# Mutating a minibinder against fluorescence recovery protein

The target is a fluorescence recovery protein from Betaproteobacteria, possibly a single domain of it.

Target sequence: MQTNELTRNLNWSSAEKKIARAAFDAALERERAAARREVERILLSSPDSAEIWHVRDYLNEKAREIDTKYDYRYSVLIDVFALLVAQGWLTLDELMGLHSEKLGLIQAASAYWGKRDA

The site combines helices and loops, with hydrophobic side chains lying among charged ones. The binder, an 81-residue minibinder, meets it with two helices.

Starting binder: SDELKRQLREAERRAERAIRRAGREADELEGEENEEAIEAGIQLQVVLLEYLILLQDALEAGDEEAFQKTLEEMYEYIDQQ

Predicted structure:
């Protein structure tokens, strides 16, 4: 029927942009820190010097994942945040302050992605 | 059905590519056109999520006919964007 200005609340305000940047950066740091811990785990699990090639392969795949996942464009941030929440790198609480429609979409998309490899 | 699961993952990748393409196109615009394109990209995400949920439901129900129809509608929708 009639559309109204409620559909316009999907734009990102200045306050929302600050929240988004902080959440994005925090998730990225957590994922990088976890990758560092996984490398440590791999090396400590075996004294075999060839494990350096296992680490190389792990880091190559992790780098590819991060490079494609962390896309800071406002047009795709809802998709990015939904995936990060689903994977546990970010919580919905860290996104509080975003407009409720963005939070609802992030939550719904996160529920979808969280069931894929569970 | 392993084939349907493969098709669902392909649909997910195609949705991701469509969303990212819309983002790149929005970035090439300025001002009000950029804002309108961002809203269109978010609407695209809403529609594609709904299709993916329908595909997942059909997969879980074992309803291959519903799955294939939904997949064709989704790809047609993407192609029109």
């Amino acid at each position: 029927m009639q559309t109204n200005e409620l559909t316009r609340n999907l734009n990102w305000s200045s306050a929302e942009k600050k929240i988004a940047r902080a959440a994005f950066d925090a998730a990225l740091e957590r994922e990088r820190a976890a990758a560092r811990r996984e490398v440590e785990r791999i090396l400590l699990s075996s004294p075999d010097s060839a494990e350096i090639w296992h680490v190389r392969d792990y880091l190559n795949e992790k780098a590819r994942e991060i490079d494609t996942k962390y896309d800071y464009r406002y047009s795709v941030l809802i998709d990015v945040f939904a995936l990060l929440v689903a994977q546990g790198w970010l919580t919905l609480d860290e996104l509080m302050g975003l407009h409720s429609e963005k939070l609802g979409l992030i939550q719904a998309a996160s529920a979808y992605w969280g069931k894929r490899d569970a | 059905s392993d084939e349907l699961k493969r098709q669902l993952r392909e649909a997910e990748r195609r949705a991701e590519r469509a969303i990212r393409r819309a983002g790149r196109e929005a970035d090439e615009l300025e001002g009000e056109e950029n804002e309108e394109a961002i809203e269109a990209g978010i609407q695209l995400q809403v529609v594609l999520l709904e299709y993916l949920i329908l595909l997942q439901d059909a997969l879980e129900a074992g309803d291959e006919e519903a799955f294939q129809k939904t997949l064709e509608e989704m790809y047609e929708y993407i192609d029109q964007q």

All structures and changes in binding here come from computation, and none is measured. Each mutant is built on the reference, the best design up to that point, and compared with it.

## K5E

With K5E, predicted binding is much stronger. Lys5, on the binder's first helix, has no steady target contact, whereas Glu5 forms a salt bridge with target Arg116. Binder Glu60 also gains one with target Lys115. An acid probably suits this positively charged patch. The mutant becomes the reference.

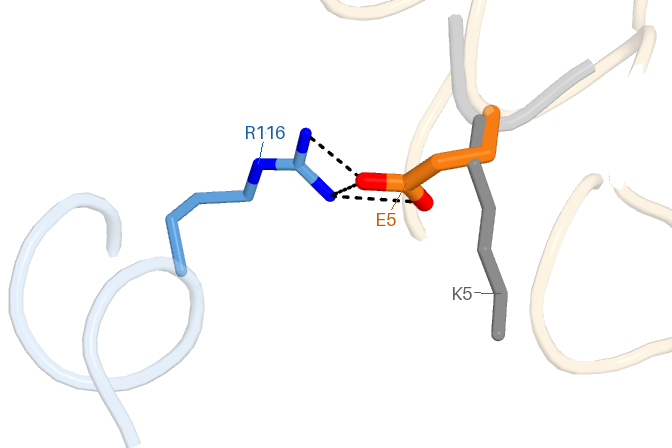
K5E beside target Arg116, with the old side chain gray, the new one orange and the target blue. Each close-up shows one of several predicted models, with close polar atoms joined by dashes; only those that persist from model to model count as bonds in the text.

## L8M

L8M is predicted to be strongly deleterious. Leu8, in the first helix, packs against target Arg116. The methionine mutant has no reliable pose, so its contacts cannot explain the loss. The reference keeps Leu8.

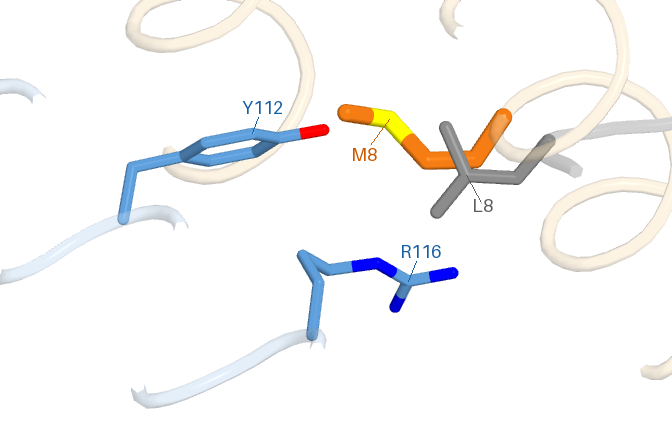
L8M with target Tyr112 and Arg116.

## L52V

The L52V mutant is predicted to bind far more weakly and is dropped. Leu52, on the second helix, rests against target Tyr112. Valine may be too short to reach the ring, but this is conjecture, since the mutant cannot be placed with confidence.

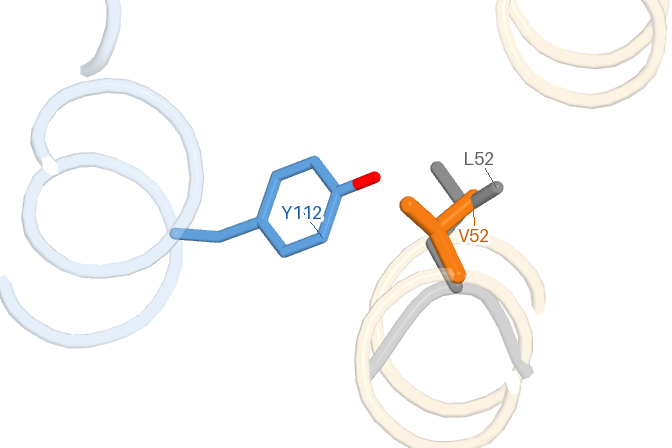
L52V, laid onto the earlier design's pose, with target Tyr112.

## E39Q

E39Q is predicted to be neutral. Glu39, in the second helix, only grazes target Arg8, Leu10 and Asn11. Glutamine makes a hydrogen bond to Asn11, which apparently adds little at this loop. Glu39 stays.

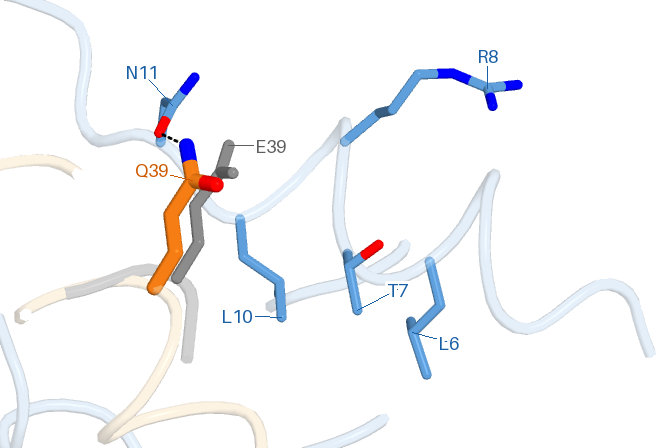
E39Q with target Leu6, Thr7, Arg8, Leu10 and Asn11.

## I19R

Predicted binding is about the same with I19R. Ile19, in the first helix, packs on target Val76; arginine instead lies against target Asp79 and forms a salt bridge. Binder Glu16 also ceases to sit close to that aspartate. The electrostatic gains may just offset the lost hydrophobic contact, and the reference is unchanged.

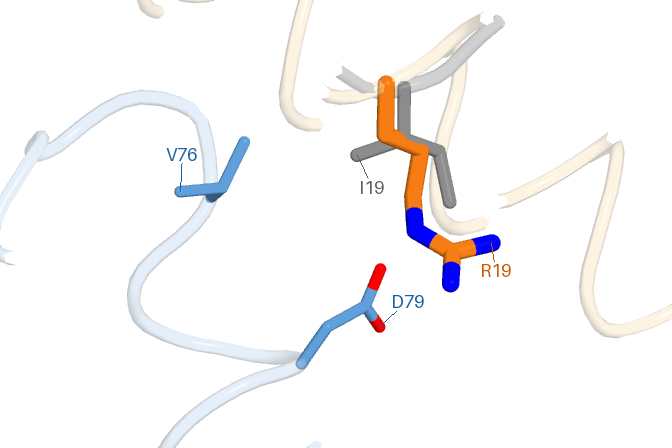
I19R with target Val76 and Asp79.

## E12F

E12F is predicted to be very harmful. Glu12, in the first helix, hydrogen-bonds to target Tyr112, packs on it and Trp113, and pairs with Arg116. Phenylalanine touches Trp113 and Arg116 but can make neither polar interaction. The pose shifts, and binder Glu5 and Leu8 lose Arg116. The carboxylate seems to help position the helix, and Glu12 is retained.

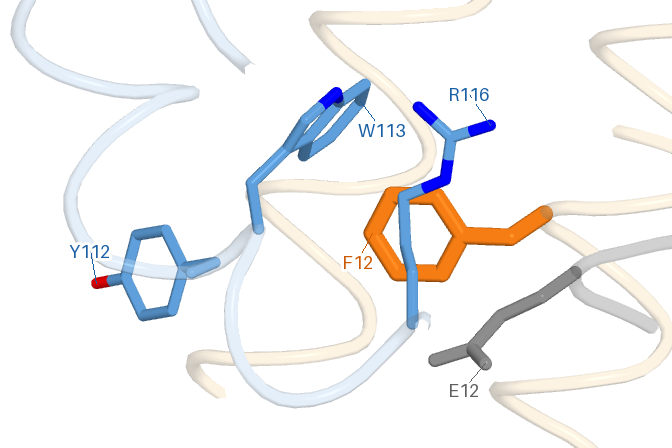
E12F with target Tyr112, Trp113 and Arg116.

## E16F

The E16F mutant is predicted to bind better. Glu16, in the first helix, puts a negative charge near target Asp79. Phenylalanine only brushes that residue, so relief of repulsion is a likelier cause than its own packing. Binder Ile42 and Gln45 also gain contact with target Ser75 and Asp79, respectively. This is the new reference.

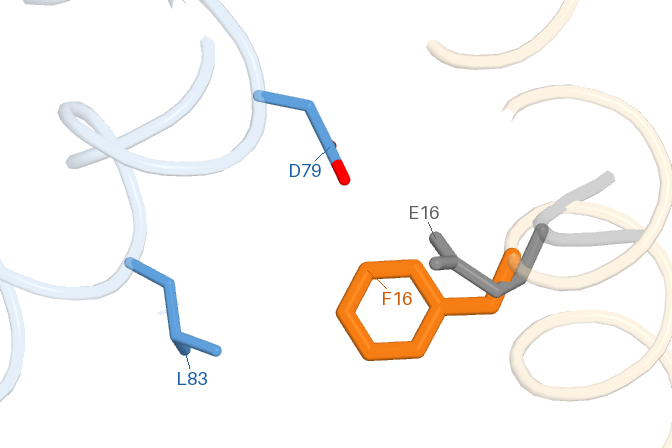
E16F with target Asp79 and Leu83.

## E12R

With E12R, predicted binding is much weaker. Arginine still packs on target Trp113 but loses the glutamate's hydrogen bond to Tyr112 and salt bridge with Arg116, and the pose shifts. As with phenylalanine, touching the tryptophan does not seem to compensate for the missing acid. The mutation is discarded.

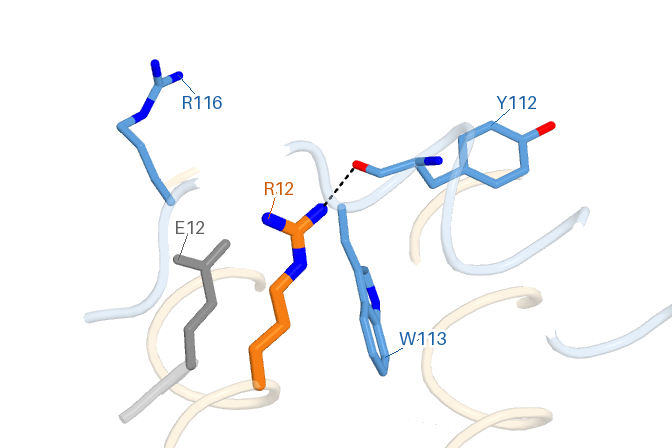
E12R with target Tyr112, Trp113 and Arg116.

## L52E

L52E is predicted to bind far worse. Glutamate touches target Tyr112, as leucine does, but binder Glu5 and Leu8 lose Arg116, and binder Arg20 comes near the like charge of target Arg73. A carboxylate is probably a poor substitute for leucine's nonpolar surface against the ring. Leu52 remains.

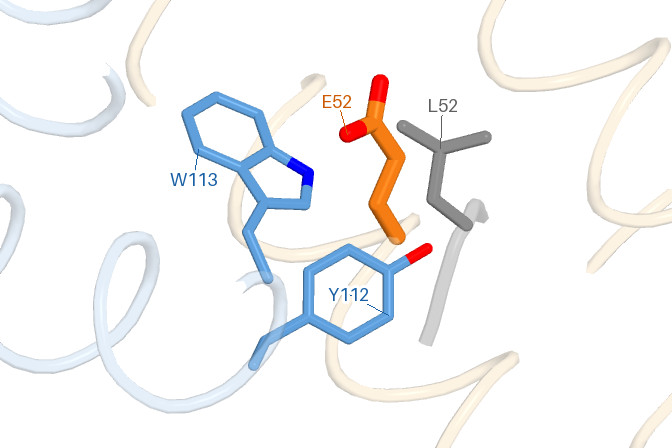
L52E with target Tyr112 and Trp113.

## G23A

G23A is predicted to be beneficial. Gly23, in the first helix, scarcely reaches target Arg73, Ser75 and Val76, while alanine packs on Arg73. Binder Phe16 gains contact with target Trp113, though binder Asp27 loses its packing on Arg73. The methyl group plausibly fills a small gap, and alanine generally stabilizes a helix relative to glycine. The mutation joins the reference.

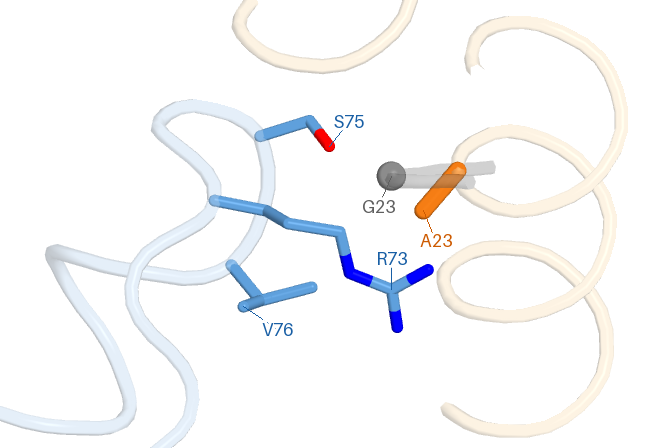
G23A with target Arg73, Ser75 and Val76.

## E5K

Restoring lysine with E5K is predicted to be deleterious. The salt bridge to target Arg116 disappears, and Lys5 finds no steady partner. Binder Leu8 also loses Arg116, and Phe16 loses target Asp79 and Trp113. The preference for an acid appears to hold in this later background, so Glu5 stays.

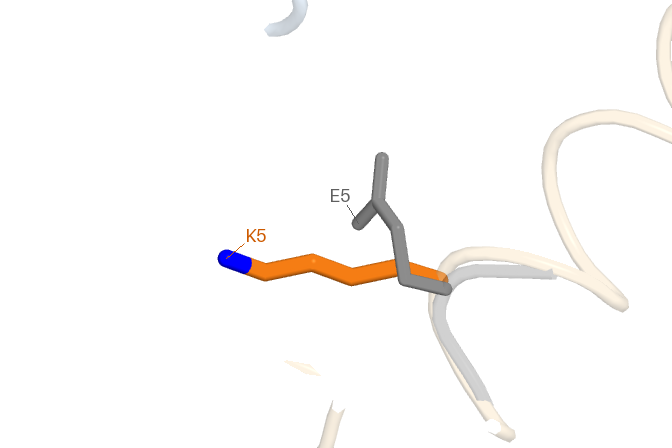
E5K, with the old binder laid onto the new pose and no target residue close enough to draw.

## Q45T

Q45T is predicted to bind more tightly. Gln45, in the second helix, hydrogen-bonds to the target backbone at Tyr74, Ser75 and Leu77 through Asp79, and packs along that stretch. Threonine keeps only the bond to Ser75. Further along the binder, Leu49, Glu50 and Ile53 gain packing on target Ala109, Leu105 and Tyr112, respectively, although Leu49 leaves Leu105. The shorter side chain may let the helix settle better, outweighing the lost bonds. The mutant takes over as the reference.

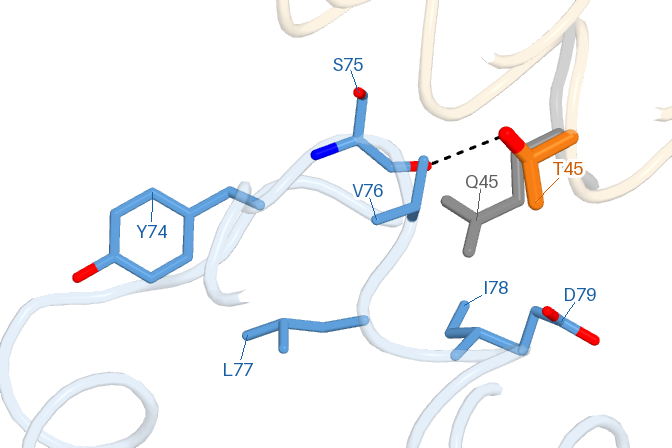
Q45T with target Tyr74, Ser75, Val76, Leu77, Ile78 and Asp79.

## E60D

E60D leaves predicted binding essentially unchanged. Glu60, in the second helix, both packs on target Lys115 and forms a salt bridge with it. Aspartate keeps just the bridge, suggesting that side-chain length matters little here. The reference retains Glu60.

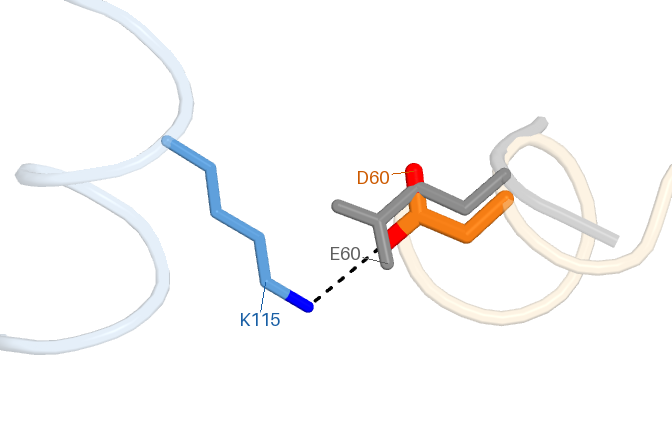
E60D with target Lys115.

## L52I

Predicted binding is weaker with L52I. Isoleucine still packs on target Tyr112, but binder Glu5 loses its bridge to Arg116, and Phe16 loses target Asp79 and Trp113. Together with valine and glutamate, this suggests that the position needs leucine's shape as well as its hydrophobicity. The mutant is set aside.

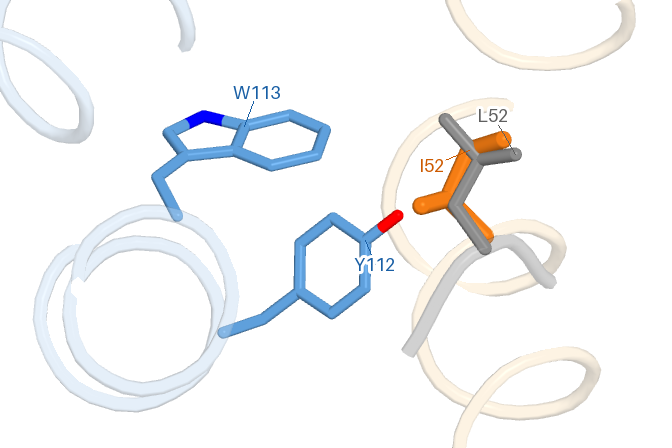
L52I with target Tyr112 and Trp113.

## E50R

The charge reversal E50R is predicted to be harmless. Glu50, in the second helix, pairs with target Arg8 and packs on Leu105. Arginine loses the bridge and hardly meets Leu105, while binder Ile53 gains contact with target Ala109. The bridge therefore seems dispensable, but with no predicted gain, Glu50 stays.

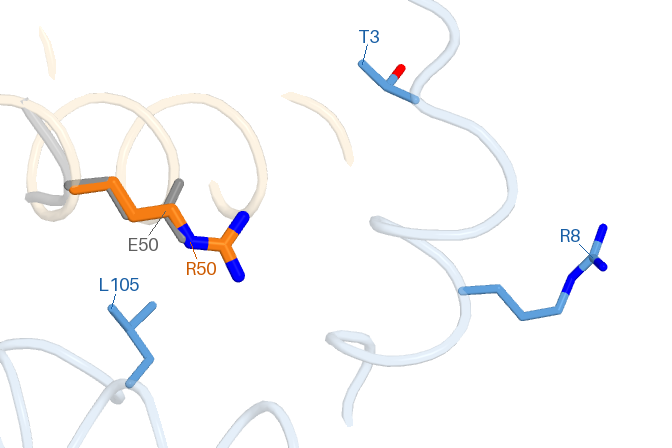
E50R with target Thr3, Arg8 and Leu105.

## Y51F

Y51F makes no real difference to predicted binding. Neither tyrosine nor phenylalanine at this second-helix position has a lasting target contact, so the hydroxyl probably has no role at the interface. The mutation is not carried forward.

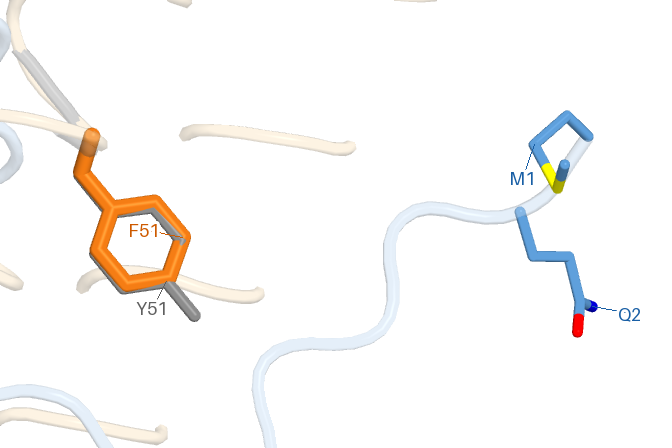
Y51F with target Met1 and Gln2.

## The final design

The best design is K5E+E16F+G23A+Q45T. It is predicted to bind much more tightly than the start, and its interface is modelled with confidence.

Final binder: SDELERQLREAERRAFRAIRRAAREADELEGEENEEAIEAGIQLTVVLLEYLILLQDALEAGDEEAFQKTLEEMYEYIDQQ

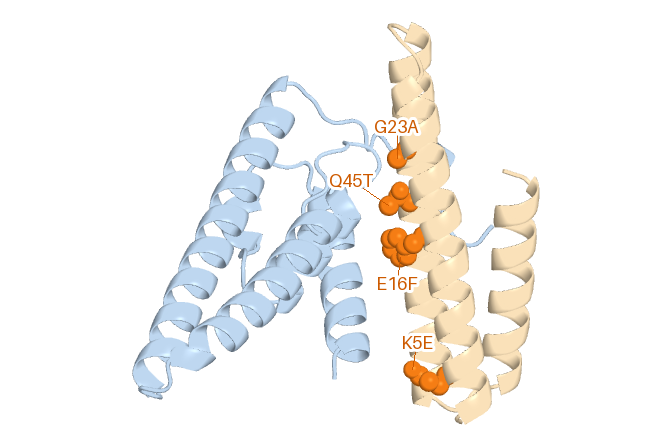
The final complex, with the target pale blue, the binder pale orange and side chains that differ from the start as orange spheres.

## What this target wants from a binder

Around target Tyr112, Trp113 and Arg116, the predictions favor glutamates at binder positions 5 and 12 and leucines at 8 and 52. Glu5 pairs with Arg116, Leu8 packs against it, and Glu12 and Leu52 engage Tyr112. Near target Asp79 they favor phenylalanine over an acid at binder position 16. Against the loop from target Arg73 to Val76 they favor compact side chains, alanine at binder position 23 and threonine at 45.

Binder Ile42, Val46, Leu49 and Ile53 supply further hydrophobic packing across target Leu10, Leu105, Ala108, Ala109 and Tyr112, though no mutant tests them. Binder positions 19, 39, 50, 51 and 60 tolerate the substitutions tried, and an added hydrogen bond or salt bridge does not by itself improve predicted binding.

The predictions argue against lysine at binder position 5, methionine at 8, replacing the acid at 12, and exchanging Leu52 for a charged or β-branched residue.